Engineer: The target is a helix-turn-helix transcriptional regulator from Providencia: MEKVKYCSKCDKIKEVGLFHKNKSNHDGLADHCKECVKKAFQDRQRRRREEKNKPYPIEGYANLKDTADFLGLSDATVRRMRKRDELPKAVIFFGGKVMFDAKEIREWEKSKTIK

The starting design is a 66-residue minibinder: SPSSKKKRIMNIMIRIAEKVLKKAKDIPKETKERILKILLKIAQKYGFWDNERLWKLMQKLYALIQ

Modelled complex:
Amino acid sequence: MEKVKYCSKCDKIKEVGLFHKNKSNHDGLADHCKECVKKAFQDRQRRRREEKNKPYPIEGYANLKDTADFLGLSDATVRRMRKRDELPKAVIFFGGKVMFDAKEIREWEKSKTIK
Amino acid sequence: SPSSKKKRIMNIMIRIAEKVLKKAKDIPKETKERILKILLKIAQKYGFWDNERLWKLMQKLYALIQ
Repeated sequence: MEKVKYCSKCDKIKEVGLFHKNKSNHDGLADHCKECVKKAFQDRQRRRREEKNKPYPIEGYANLKDTADFLGLSDATVRRMRKRDELPKAVIFFGGKVMFDAKEIREWEKSKTIK
Repeated sequence: SPSSKKKRIMNIMIRIAEKVLKKAKDIPKETKERILKILLKIAQKYGFWDNERLWKLMQKLYALIQ
């Protein structure tokens, strides 16, 4: 009978052939099975694609980087404008995150273009 | 010491595996499987790969839940 290993990701006991090699581990095997590793990688790649293609919100909050991208400005330019009170006021979320009200940013942008 | 603690844990695991095998007919399959998962997790955490007695016991338990 082949040796088995427990995969905590899918909560299954699987034969050791279903785990990648990993010299750093005591048994020379990855902590999670091949299937779980593949799924986690695919999920990360999908999330990264979705994040890059996500449009600027119509309403709600957005971070400084997304706001700068929407306005066509650098992060540094937006930071300077915020210091000078030339943008709608940012809100500070838990953990000190600087967030902008996307609706206010959109309305501010329209007012600058005059038409 | 860390070595003494590992040896105690291994002996407890052997005792548990032996008791489960002795009472195997009285223990539901799902419960045997849960116990085997716990034993494997502990063996993987502490690196008990070279204890042949523990492995033979766990292999017998795995065969019972197949």

How does it sit?

Analyst: Every structure and binding effect here is computed and would need checking by experiment. The binder's second helix lays Leu36, Lys37, Leu40, Lys41 and Gln44 across target strands bearing Val4, Lys5, Tyr6, Asp11 and Ile13. Lys37 forms a salt bridge and a backbone hydrogen bond with Asp11, while Gln44 bonds to the backbone of Tyr6. The binder's loop residue Trp49 rests on target His26 and Asp27, and its third helix sets Tyr62 against Met1, Val4 and Ile13.

Engineer: How does E33L/K37V/Q44E/Y62E stack up against the starting design on predicted binding?

Analyst: Far behind, with no reliable placement on the target. Binder Glu33 only grazed target Ile13, but valine at 37 cannot keep the salt bridge, and glutamates replace Gln44 and the Tyr62 ring. Lost pairing and charge beside a nonpolar patch are both plausible causes. The start remains the running best.

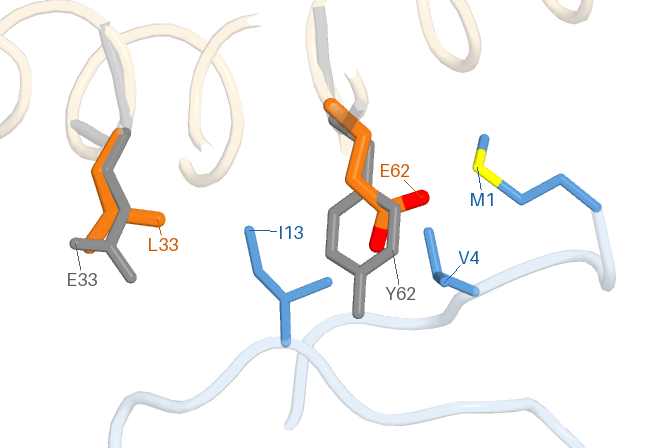
Y62E and E33L laid onto the earlier pose near target Met1, Val4 and Ile13, with old side chains gray, new ones orange and target residues blue. Each close-up shows one of several predicted models, with close polar atoms joined by dashes; some don't hold up in repeat predictions, and the text doesn't count them.

Engineer: Say what K41H/Y46F does to the modelled interaction.

Analyst: It loosens it, and the pose becomes uncertain. Both sit in the binder's second helix, where Lys41 lay against target Tyr6 and Tyr46 had no lasting contact. A shorter histidine may cover that ring less well, though Tyr46's lost hydroxyl could also matter. Neither is kept.

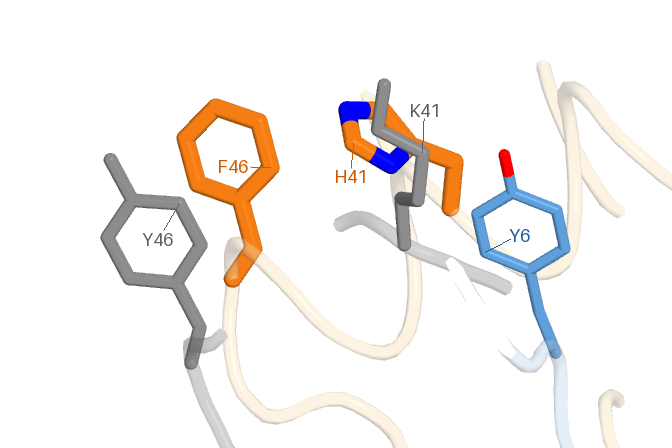
K41H and Y46F, with target Tyr6.

Engineer: Tell me plainly whether G47R/W49A/W55S/Q59A helps or harms predicted binding.

Analyst: It helps, and becomes the running best. In the binder's loop, Gly47 only brushed target His26; Arg47 packs against it and adds a hydrogen bond through the backbone. Ala49 keeps Trp49's contact with Asp27 but leaves His26. In the third helix, Ser55 trades a faint touch on Val4 for packing on Lys3, and Ala59 settles onto Met1. Binder Lys60 also gains Met1, and Tyr62 gains Glu15. Smaller side chains may allow closer seating, but no single mutation can be credited.

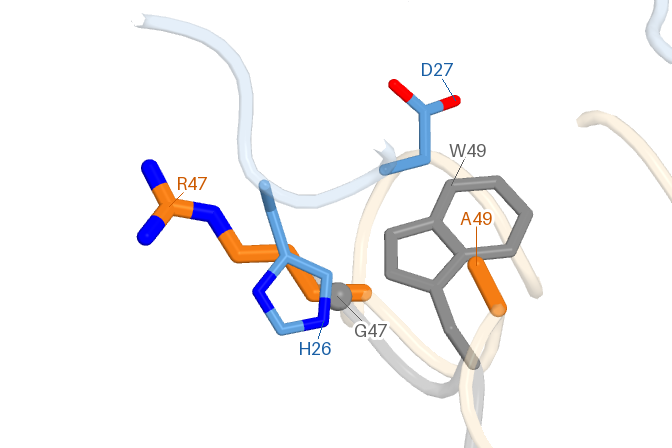
W49A and G47R, with target His26 and Asp27.

Engineer: Is binding expected to be tighter or looser after E33F/L36M/K37G/A49P?

Analyst: Much looser, with no dependable pose, so the set is dropped. Binder Glu33 and Leu36 both faced target Ile13, the former only faintly, and Ala49 touched Asp27. Glycine removes the Lys37 side chain that paired with Asp11 and can destabilize a helix, while proline constrains the loop. Either could contribute.

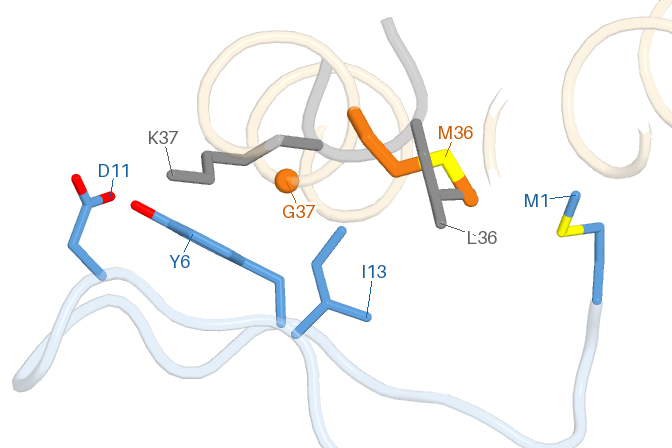
K37G and L36M, with target Met1, Tyr6, Asp11 and Ile13.

Engineer: Is L40I/R47N likely to strengthen binding?

Analyst: No, it probably weakens it greatly, and the model cannot place it with confidence. Binder Leu40 sat among target Val4, Tyr6 and Ile13, where isoleucine's earlier branching may fit poorly. Asparagine also lacks the reach of Arg47, which lay on His26. The running best stands.

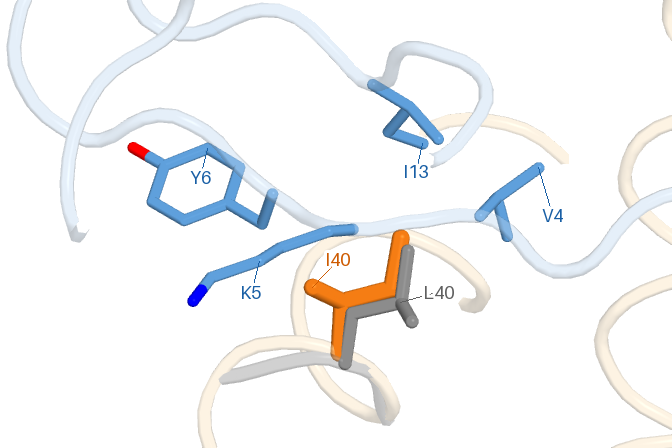
L40I laid onto the earlier pose, with target Val4, Lys5, Tyr6 and Ile13.

Engineer: Is E52Q/Y62E predicted to be a poorer binder than the running best?

Analyst: Yes, far poorer, with no trustworthy pose, and it is discarded. In the binder's third helix, neutral glutamine cannot make Glu52's salt bridge to target Lys3. Tyr62 covered Val4, Ile13 and Glu15, so glutamate there would put a negative charge near both nonpolar groups and another acid.

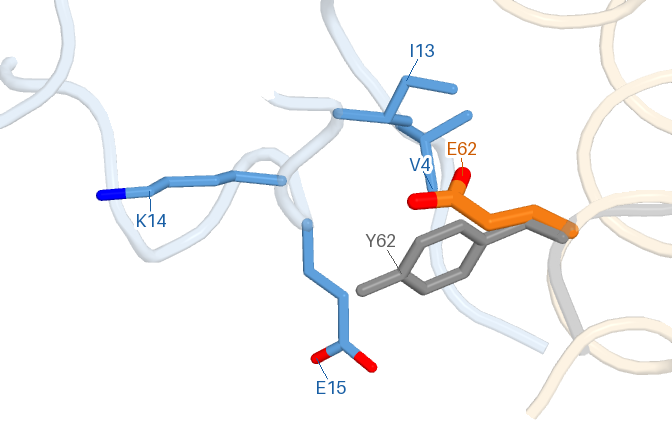
Y62E laid onto the earlier pose, with target Val4, Ile13, Lys14 and Glu15.

Engineer: Where do the predictions put S4E/M58F against the running best?

Analyst: Ahead of it, so both carry forward. The contacts don't explain why. Binder position 4, in the first helix, has no persistent target contact either way, and Phe58 in the third only skims target Val4, as Met58 did. Binder Ala63 even loses its packing on Met1. Better packing within the binder is one guess.

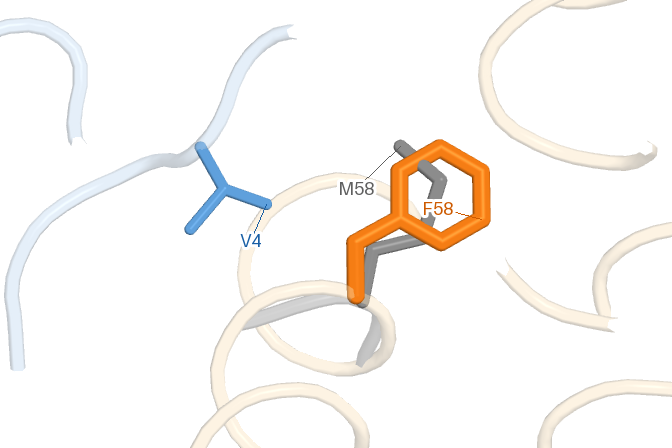
M58F, with target Val4.

Engineer: Say what E52R/Y62L does to the computed interaction.

Analyst: It loosens it severely, leaving no convincing pose, and is not adopted. Arginine at binder position 52 puts a positive charge where glutamate paired with target Lys3. Leucine at 62 stays nonpolar but lacks the broad ring that spanned Val4, Ile13 and Glu15. The two effects cannot be separated.

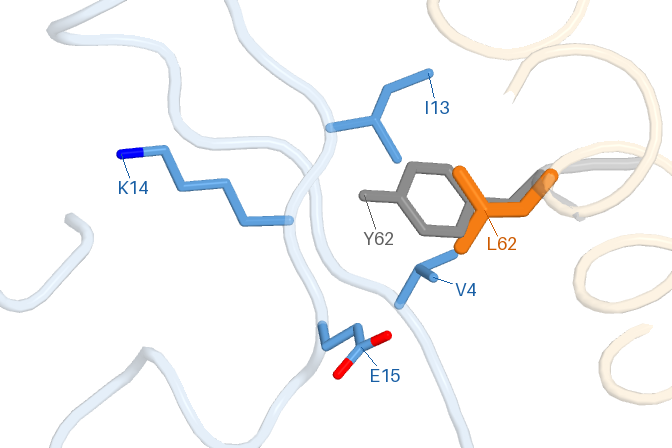
Y62L, with target Val4, Ile13, Lys14 and Glu15.

Engineer: Does Q44H/F48V help or harm binding in the predictions?

Analyst: It helps, giving a new running best. Binder Gln44 packed on target Lys5 and Tyr6 and bonded to the Tyr6 backbone; His44 only lightly touches Lys5, His26, Asp27 and Asp31. In the loop, Val48 brushes His26, where Phe48 had no regular contact. Binder Ala49 gains packing and a hydrogen bond from its backbone to His26, while Tyr62 leaves Glu15. A better-seated loop may outweigh the losses.

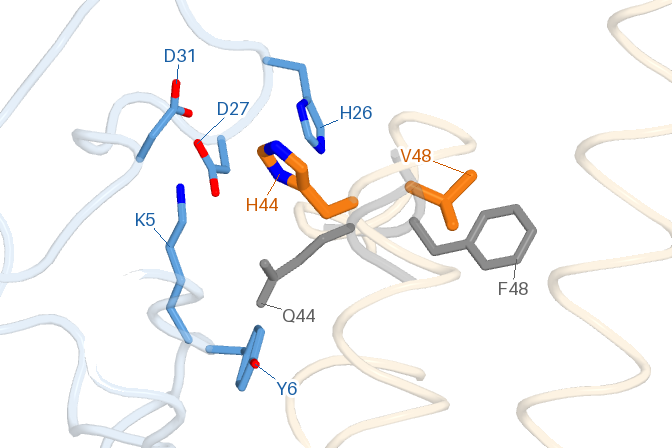
Q44H and F48V, with target Lys5, Tyr6, His26, Asp27 and Asp31.

Engineer: Tighter or looser modelled binding after K41R/A63N?

Analyst: Neither, really, so the running best stays. Binder Arg41 lies on target Tyr6 as lysine did, which suggests that either long, positive side chain suits the ring. Asn63, in the third helix, meets Met1 more fully than alanine did, without a net gain for the pair.

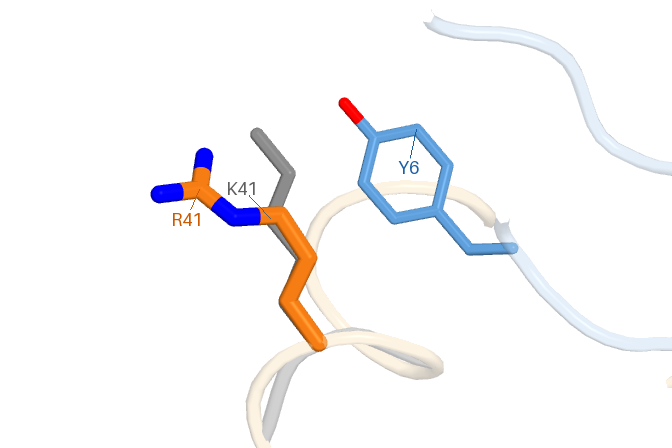
K41R, with target Tyr6.

Engineer: Is M10L/K56S likely to strengthen binding?

Analyst: No, it is probably neutral, and is not carried forward. Binder positions 10 and 56, in the first and third helices, have no consistent target contact before or after, which may be why they tolerate these mutations.

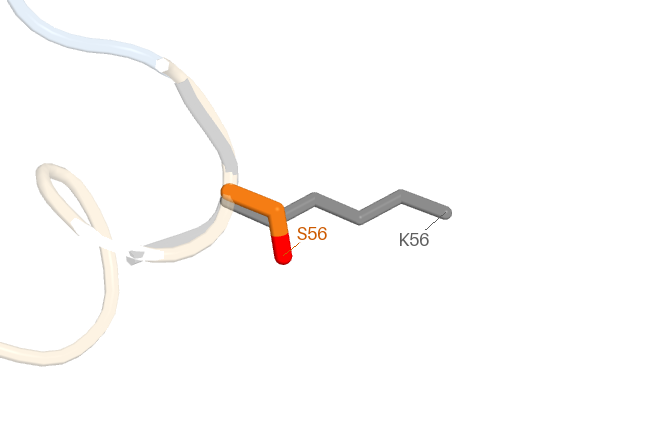
K56S, with no target residue close enough to draw.

Engineer: Is K37R/A43G expected to be a poorer binder than the running best?

Analyst: Yes, much poorer, and it is set aside. Binder Arg37 still packs on target Tyr6, Asp11 and Ile13, but loses both the salt bridge and the backbone hydrogen bond to Asp11. Positive charge alone apparently does not secure that pairing. Gly43, in the same helix, gives up alanine's faint touch on His26, and binder Ala49 loses its hold on His26 too, so the damage may come from either site.

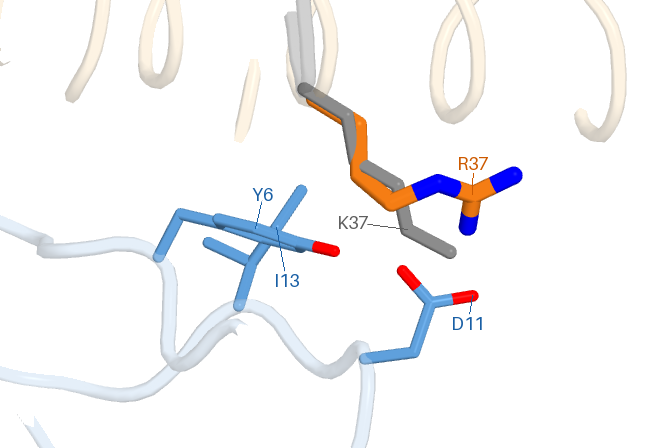
K37R, with target Tyr6, Asp11 and Ile13.

Engineer: How does K37F/Y62V stack up against the running best on predicted binding?

Analyst: Far behind, without a credible placement, so nothing changes. Phenylalanine at binder position 37 offers bulk but cannot pair with target Asp11 as lysine did. Valine at 62 is probably too short to cover Val4 and Ile13 like tyrosine.

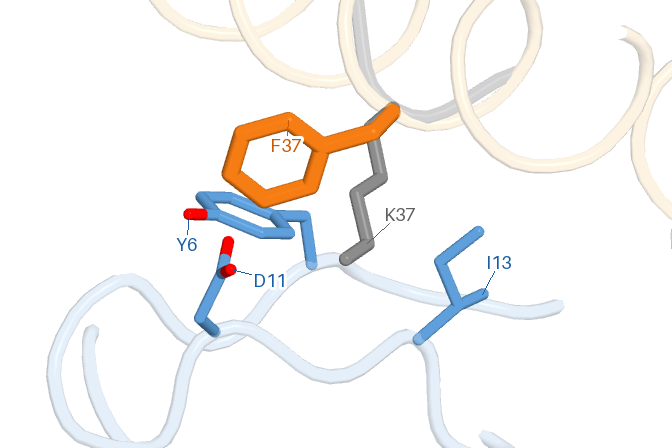
K37F laid onto the earlier pose, with target Tyr6, Asp11 and Ile13.

Engineer: Say what L36S/L40D does to the modelled interaction.

Analyst: It loosens it greatly, no firm pose emerges, and the pair is dropped. Binder Leu36 covered target Ile13, and Leu40 lay among Val4, Lys5, Tyr6 and Ile13. Small polar replacements would strip away that nonpolar cover, and aspartate would be costly to bury.

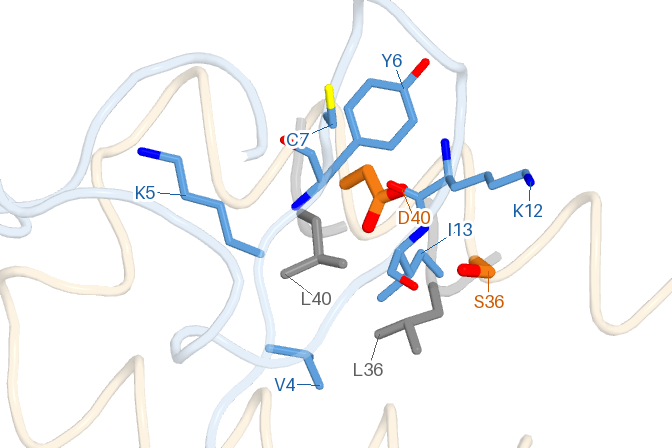
L40D and L36S laid onto the earlier pose, with target Val4, Lys5, Tyr6, Cys7, Lys12 and Ile13.

Engineer: Tell me plainly whether K37F/K41S/A43V/H44M helps or harms computed binding.

Analyst: It harms it badly and leaves the placement unresolved, so none is kept. The binder's second helix loses Lys37, which paired with target Asp11, and Lys41, which lay on Tyr6. Ala43 and His44 made only glancing contacts around His26, so the lysines are the likelier cause, though that is an inference.

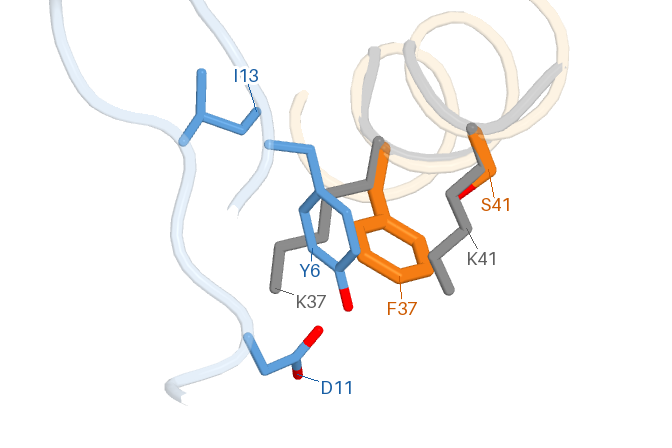
K37F and K41S laid onto the earlier pose, with target Tyr6, Asp11 and Ile13.

Engineer: Is predicted binding tighter or looser after V48E/F58M?

Analyst: Much looser, so the running best holds. The contacts offer no explanation: binder Glu48 grazes target His26 as valine did, and Met58 grazes Val4 as phenylalanine did. Reversing M58F may undo an earlier gain, or the loop's new charge may be unwelcome near target Asp27.

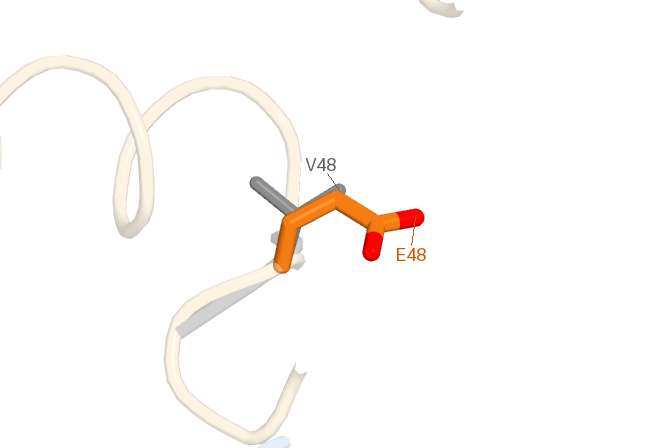
V48E, with no target residue close enough to draw.

Engineer: Is V48N/A49H likely to strengthen binding?

Analyst: No, it probably weakens it sharply, and the pose is unreliable. Binder Val48 skimmed target His26, while Ala49 packed against it and bonded through its backbone. A polar residue at 48 and a bulkier one at 49 may disturb that close approach. Neither is kept.

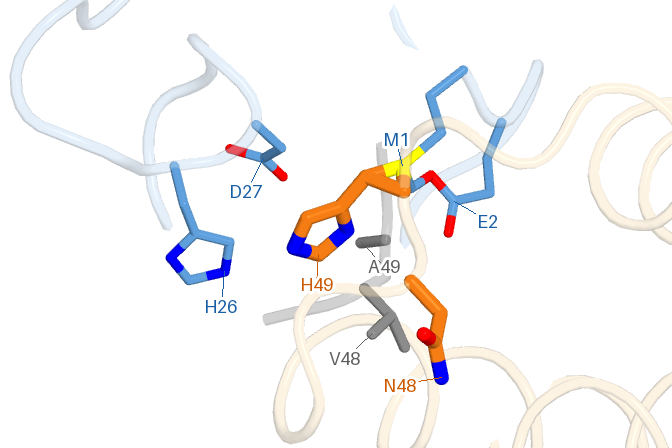
A49H and V48N, with target Met1, Glu2, His26 and Asp27.

Engineer: Which design comes out best overall?

Analyst: The one from round nine, carrying S4E/Q44H/G47R/F48V/W49A/W55S/M58F/Q59A. It is predicted to bind far better than the start, with a confidently modelled interface.

Its sequence is: SPSEKKKRIMNIMIRIAEKVLKKAKDIPKETKERILKILLKIAHKYRVADNERLSKLFAKLYALIQ

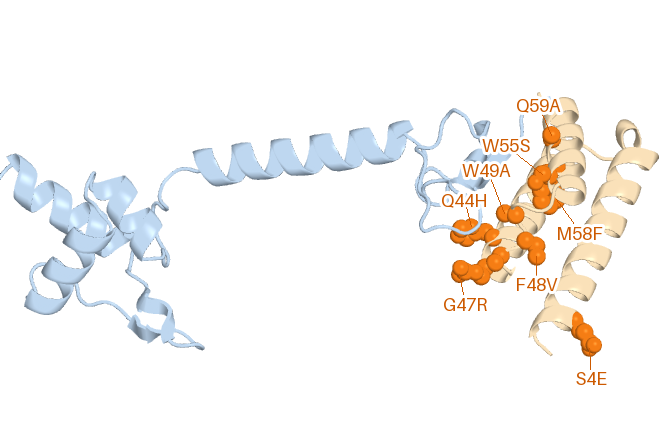
The whole final complex, with the target pale blue, the binder pale orange and side chains that differ from the start as orange spheres.

Engineer: What does this target want from a binder?

Analyst: The predictions favor nonpolar cover for the target's Val4, Tyr6 and Ile13, supplied by binder Leu36, Leu40 and the ring of Tyr62. Beside these, they favor Lys37 paired with target Asp11, Glu52 paired with Lys3, and lysine or arginine at 41 over Tyr6. The binder's loop does best with Arg47 and a small Ala49 against target His26, valine between them, and Asp50 on Asp27. Small residues at 55 and 59 sit against target Lys3 and Met1, with Lys60 also reaching Met1. His44 and Phe58 seem worth keeping despite their light contacts.

The predictions argue against polar or charged replacements for those leucines, shrinking or charging Tyr62, removing the acid at 52, making position 48 polar, and replacing Lys37, even with arginine. Every round changes several residues together, so these preferences for individual positions remain inferences.